Designing a nanobody against a Duganella DUF1493 family protein

A loop phenylalanine, flanked by valine and proline, marks this site on a DUF1493 family protein from an unclassified Duganella. Nearby helices add acidic and hydrophobic side chains. Every structure and binding effect here is computed, and none is measured.

Target: MKNYIWNELENFVRKEVGVFPAKILKRDTSLEDDLDVTGDDSDIFMEKFFGHFQVNVGDFDIDRYFSGEGGGLLGMLTKAILLKNAGKPNKIPLTLGMLEKAIVLKIWDTKQIESGI

Starting nanobody: QVQLVESGGGSVQAGGSLRLSCAASGSSISTYVMAWFRQAPGKGREGVAVIRHRPLSDDAVKGRFTISQDNAKNTLYLQMNSLKPEDTAMYYCAAGPRRRRLGFNNNPDLVDYWGQGTQVTVSS

Co-folded model of the target and the binder:
Amino acid sequence: MKNYIWNELENFVRKEVGVFPAKILKRDTSLEDDLDVTGDDSDIFMEKFFGHFQVNVGDFDIDRYFSGEGGGLLGMLTKAILLKNAGKPNKIPLTLGMLEKAIVLKIWDTKQIESGI
Amino acid sequence: QVQLVESGGGSVQAGGSLRLSCAASGSSISTYVMAWFRQAPGKGREGVAVIRHRPLSDDAVKGRFTISQDNAKNTLYLQMNSLKPEDTAMYYCAAGPRRRRLGFNNNPDLVDYWGQGTQVTVSS
Repeated sequence: MKNYIWNELENFVRKEVGVFPAKILKRDTSLEDDLDVTGDDSDIFMEKFFGHFQVNVGDFDIDRYFSGEGGGLLGMLTKAILLKNAGKPNKIPLTLGMLEKAIVLKIWDTKQIESGI
Repeated sequence: QVQLVESGGGSVQAGGSLRLSCAASGSSISTYVMAWFRQAPGKGREGVAVIRHRPLSDDAVKGRFTISQDNAKNTLYLQMNSLKPEDTAMYYCAAGPRRRRLGFNNNPDLVDYWGQGTQVTVSS
């Protein structure tokens, strides 16, 4: 049932991220932009997510969704200029709705999870 | 290893402003995750604002409170504008290890160092 999965996901996110009490979590809430899950914290969060919900990692690519571990503004600038200067987006927002889809699928399948963005 | 001393609390009418300061000594606050917590009468200690990768605050105070830190002065600040009676609480400066930034603002058990607190009272 979607409500059961959503409630379990919300509880997990509130505990592991440290979401302030008045913040309302929605399926379009972004981990990085809205909840400040970035850098080394994104690795830690995603590892805990996959383990807790027993979701197969599948084709998950952390660099697709989060700013890299290269650290700092200079590392991100260098990566954007040298590796991705063809106008492609640096990263896609990872939302709580996408996490919910991964739980339902029991595997991170990028094509299915990102459908309907 | 770090000592934290809050100041700037007091009584103010609703709509007023206060600026809280948390002076640190013994260690640089740049090596910690820093946050403000508050405790209203009859309630537990709850996070109000934190600096992780960027300043974050509870939606209840968003737009009204701004957390900042000045590493050269080794001081954490909380600018409090448009104060409401429900903001009345003891305000605490908190520091913990950077490796535990996630969850820091919601879990007092992750806090290694507390200040003694400064009272903020907002009258109608």

Numbering runs sequentially along each chain, without an antibody scheme. Each step makes replacements in the baseline, the best binder so far.

1. R52K and S57L change CDR2. Arg52 forms a salt bridge with target Asp36 and hydrogen-bonds to the backbone of target Val17 and Leu35; Ser57 grazes target Phe20. Should this pair be considered a predicted gain-of-binding variant? Result: Yes, and it becomes the baseline. Lys52 only brushes Asp36, Leu57 still grazes Phe20, and binder Glu46 and Leu56 now meet target Pro21 and Phe20, respectively. That packing may help, but neither replacement is isolated.

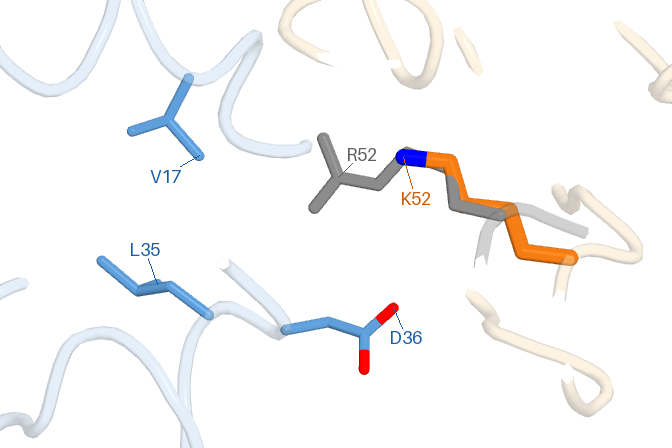
R52K beside target Val17, Leu35 and Asp36, with the old side chain gray, the new one orange and the target blue. Throughout, dashed lines are the polar contacts of just the one model drawn; the description keeps to bonds found in a majority of the models.

2. P97R and N105G change CDR3. Pro97 has no lasting target contact, while Asn105 rests against target Phe20. What verdict would you give them for predicted binding? Result: Favourable; binding goes up, and both carry forward. Arg97 makes no steady contact either, and Gly105 skims target Gly18 and Phe20. Binder Lys52 gains a hydrogen bond to the target Val17 backbone. Glycine may let the loop settle, though Arg97 could contribute.

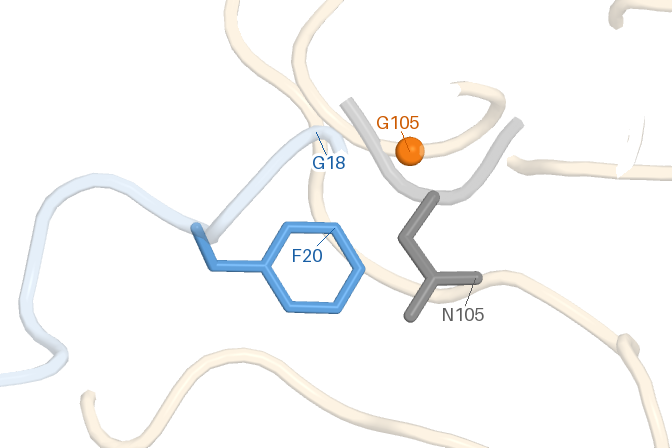
N105G beside target Gly18 and Phe20.

3. R101K replaces the CDR3 arginine that pairs with target Asp41. Which direction does predicted affinity move? Result: Sharply downward. Lys101 hardly reaches Asp41, and binder Lys52 and His53 lose hydrogen bonds. Positive charge alone seems insufficient; arginine's reach and forked tip probably matter.

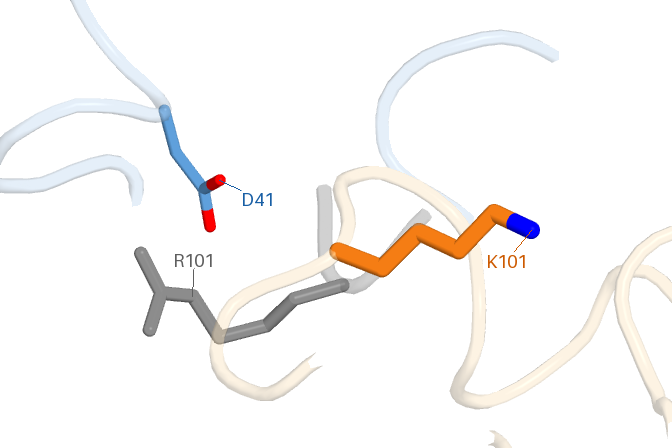
R101K beside target Asp41.

4. K52R and G105L replace a lysine bonded to the target Val17 backbone and a glycine skimming target Gly18 and Phe20. Is this a predicted gain-of-binding variant? Result: No, it loses heavily. No reliable binding arrangement emerges. Arg52 is compatible with the starting complex, so suspicion falls on leucine's bulk.

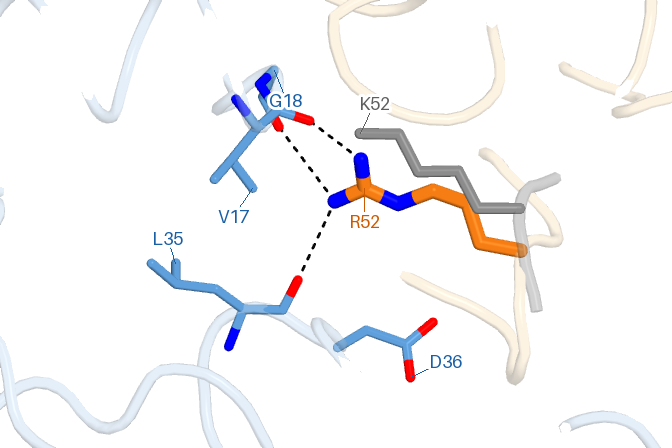
K52R beside target Val17, Gly18, Leu35 and Asp36.

5. D59N and G105Y alter an aspartate resting on target Ala22 and Lys23, and the glycine near target Phe20. What is the verdict on predicted binding? Result: Strongly unfavourable, with no dependable placement on the target. Crowding by tyrosine or lost attraction to Lys23 could be responsible.

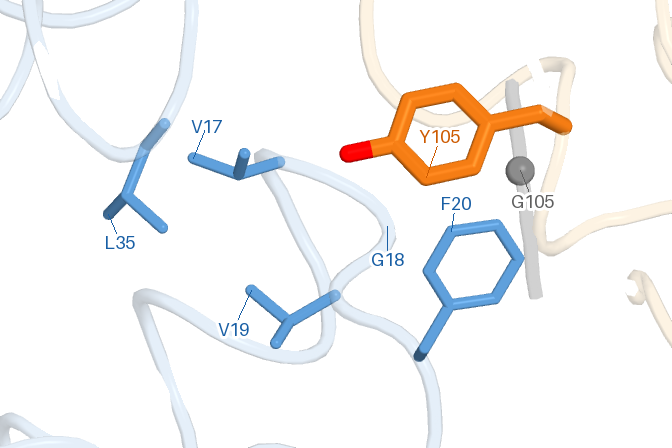
G105Y beside target Val17, Gly18, Val19, Phe20 and Leu35.

6. L102R and G105N change CDR3. Leu102 nestles against target Val37, Asp41, Ile44 and Phe45; Gly105 skims target Gly18 and Phe20. Which way does predicted affinity move? Result: Far downward. Arg102 forms a salt bridge with target Glu16 but lies near the like-charged target Lys48, while Asn105 meets Phe20. Lost hydrophobic packing probably outweighs the new bridge, though the asparagine may also cost something.

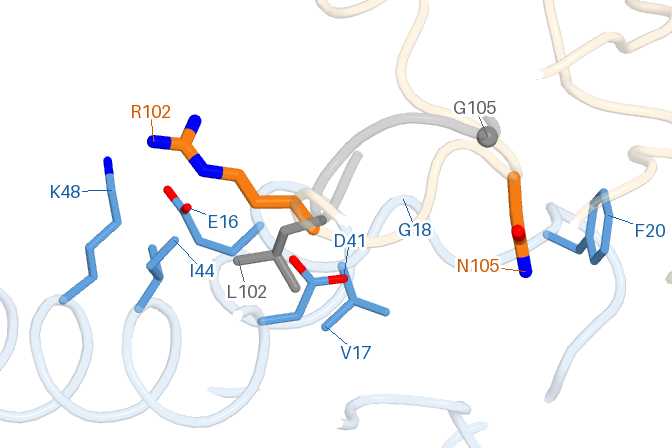
L102R and G105N beside target Glu16, Val17, Gly18, Phe20, Asp41, Ile44 and Lys48.

7. L56H and N107Y replace a CDR2 leucine lying against target Asp36 and a CDR3 asparagine hydrogen-bonded to the target Lys15 backbone. Should we expect a gain of binding? Result: No, a large loss is predicted, and the complex is too uncertain to interpret. Tyrosine may be too long to keep asparagine's bond, but histidine could share the blame.

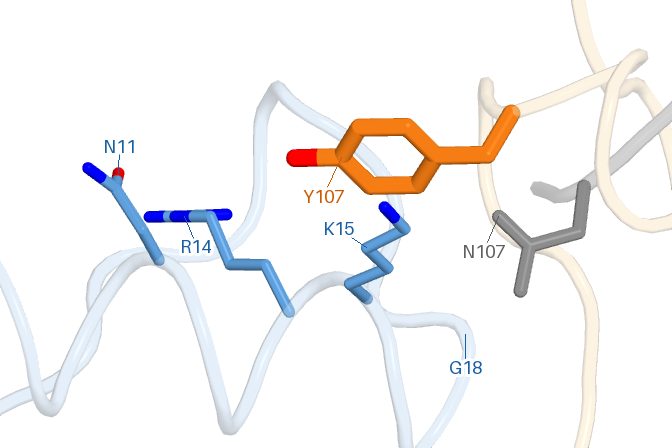
N107Y beside target Asn11, Arg14, Lys15 and Gly18.

8. D58I and R101I change both loops. Asp58 lies against target Phe20 and Ala22 and bonds to the latter's backbone; Arg101 pairs with target Asp41. What verdict does predicted binding earn? Result: Very unfavourable, with no convincing bound arrangement. Isoleucine's side chain can make neither polar link, a likely reason.

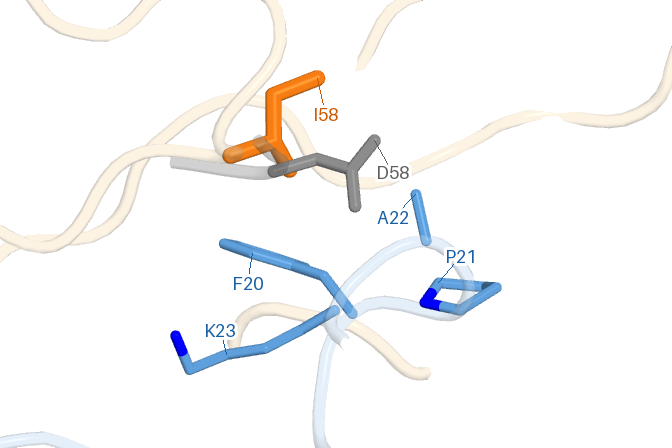
D58I beside target Phe20, Pro21, Ala22 and Lys23.

9. L57E and F104Y replace residues that merely brush target Phe20 and Val17, respectively. Where does predicted affinity go? Result: Steeply downward. Glu57 still grazes Phe20, Tyr104 has no lasting contact, and binder Lys52 and His53 lose hydrogen bonds. The small local changes do not explain so large a drop.

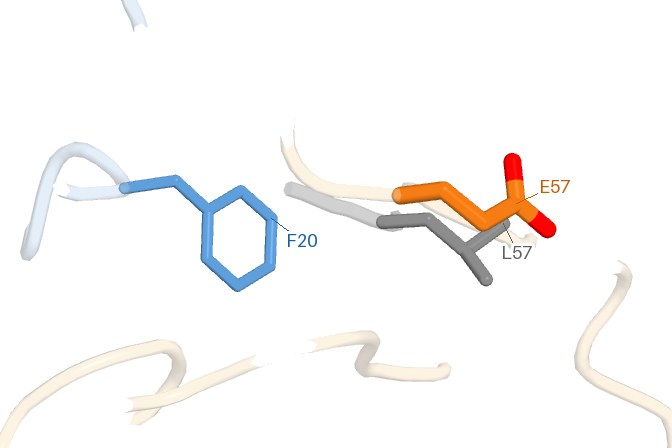
L57E beside target Phe20.

10. G103D replaces a CDR3 glycine whose backbone hydrogen-bonds to that of target Glu16. Is a gain of binding predicted? Result: No, it loses a great deal. The bond disappears, and Asp103 sits close to target Asp41. Repulsion between the two acids is a plausible cause, as is reduced backbone freedom.

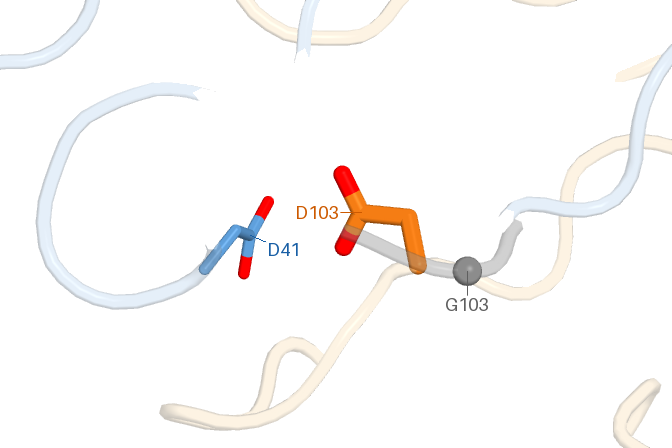
G103D beside target Asp41, with the old binder laid onto the new pose.

11. R101H and L102K replace the arginine paired with target Asp41 and the leucine against target Val37, Asp41, Ile44 and Phe45. What verdict would you give for predicted binding? Result: Strongly unfavourable; no trustworthy complex forms. Histidine is shorter and mostly neutral, and lysine brings charge to a greasy patch, so both contacts probably suffer.

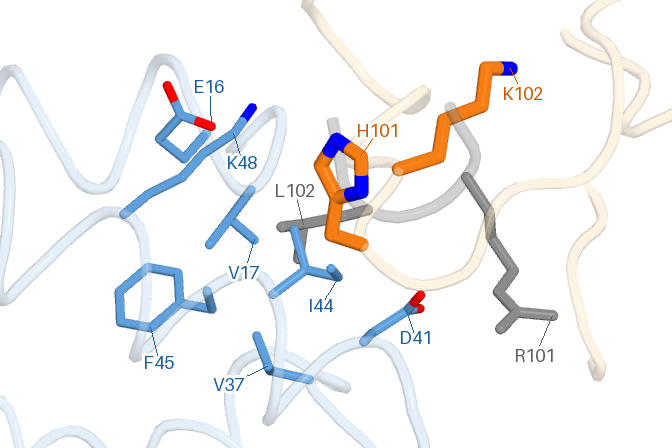
R101H and L102K beside target Glu16, Val17, Val37, Asp41, Ile44, Phe45 and Lys48.

12. G105P replaces the glycine skimming target Gly18 and Phe20. Which direction does predicted affinity take? Result: Far downward. Pro105 does pack against Phe20, but its ring restricts the backbone, perhaps forbidding a shape the loop needs.

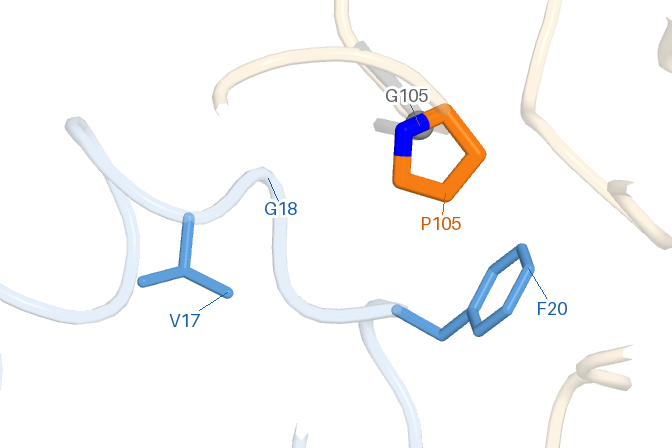
G105P beside target Val17, Gly18 and Phe20.

13. L57A shortens the CDR2 leucine that grazes target Phe20. Should it count as a predicted gain-of-binding variant? Result: Yes, it gains binding and becomes the baseline. Ala57 grazes Phe20 too, so the contacts do not explain the gain. Leucine's extra bulk appears unnecessary.

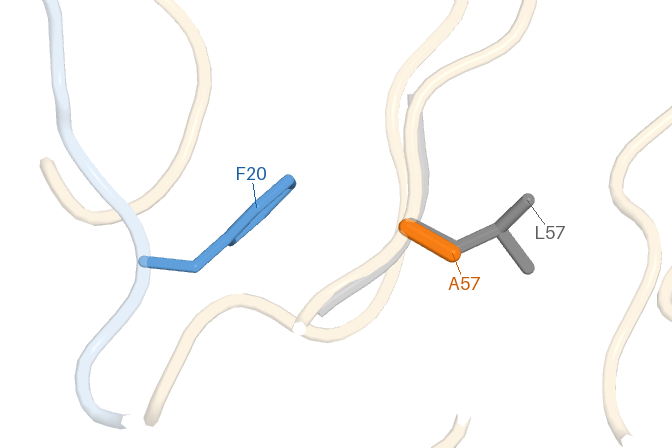
L57A beside target Phe20.

14. K52R and R54K change CDR2. Lys52 bonds to the target Val17 backbone; Arg54 bonds to the target Asp33 backbone and holds target Asp36 by a salt bridge and a backbone hydrogen bond. What is the verdict on predicted binding? Result: Unfavourable; binding goes down. Arg52 adds backbone partners at target Leu35 and Asp36, but Lys54 merely rests on Asp36, and binder His53 loses bonds to it. The losses seem to outweigh the additions.

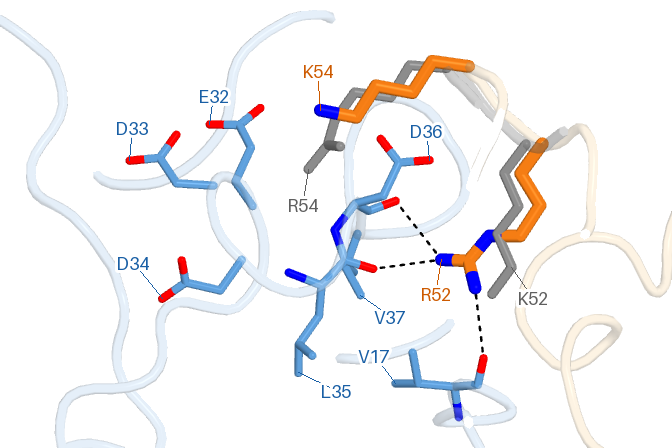
K52R and R54K beside target Val17, Glu32, Asp33, Asp34, Leu35, Asp36 and Val37.

15. G105L alone replaces the glycine near target Gly18 and Phe20. Which way does predicted affinity move? Result: Sharply downward, with no reliable placement. Leucine therefore suffices for a loss like that in step 4, probably through crowding or reduced loop flexibility.

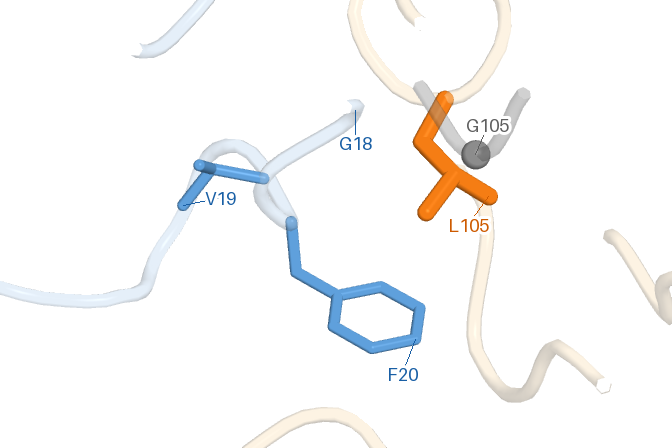
G105L beside target Gly18, Val19 and Phe20.

16. A57S and G105P replace two residues that lightly touch target Phe20, the glycine also skimming target Gly18. Is this a predicted gain-of-binding variant? Result: No, it loses heavily. Ser57 still grazes Phe20 and Pro105 presses on both, but binder Asn106 and Asn107 lose their bonds to the target backbone. As in step 12, proline is the likely cause.

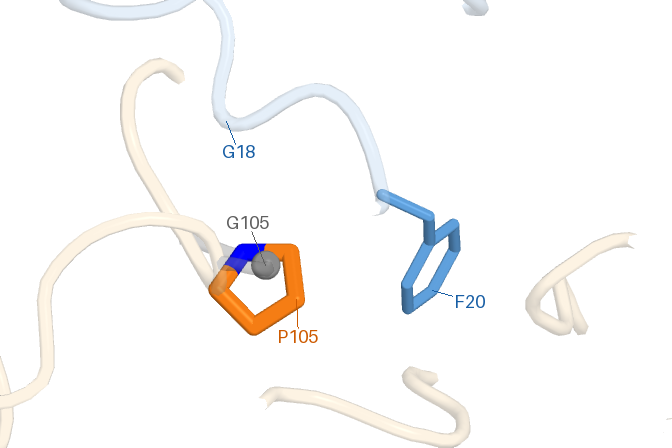
G105P beside target Gly18 and Phe20.

The best design is the baseline from step 13, carrying R52K, S57A, P97R and N105G. It is predicted to bind far better than the start, with a confidently modelled interface.

Final nanobody: QVQLVESGGGSVQAGGSLRLSCAASGSSISTYVMAWFRQAPGKGREGVAVIKHRPLADDAVKGRFTISQDNAKNTLYLQMNSLKPEDTAMYYCAAGRRRRRLGFGNNPDLVDYWGQGTQVTVSS

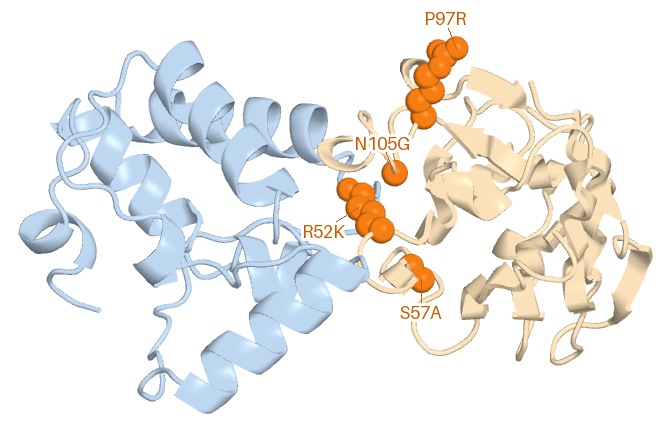
The final complex, with the target pale blue, the binder pale orange and side chains that differ from the start as orange spheres.

For this target, the predictions favor arginine at binder positions 54 and 101, facing target Asp36 and Asp41, with His53 also bonding to Asp36. They favor hydrophobic Leu102 against target Val37, Ile44 and Phe45. Binder Val50, Asp58 and Asn106 surround target Phe20, while Lys52, Asp58, Gly103, Asn106 and Asn107 hydrogen-bond to the target backbone. Many of these preferences rest on contacts or paired replacements.

The clearest single replacements favor Arg101, Gly103, Gly105 and alanine over leucine at 57. In the binder, the predictions argue against lysine at 101, an acid at 103, bulk or proline at 105 and, less directly, positive charge at 102.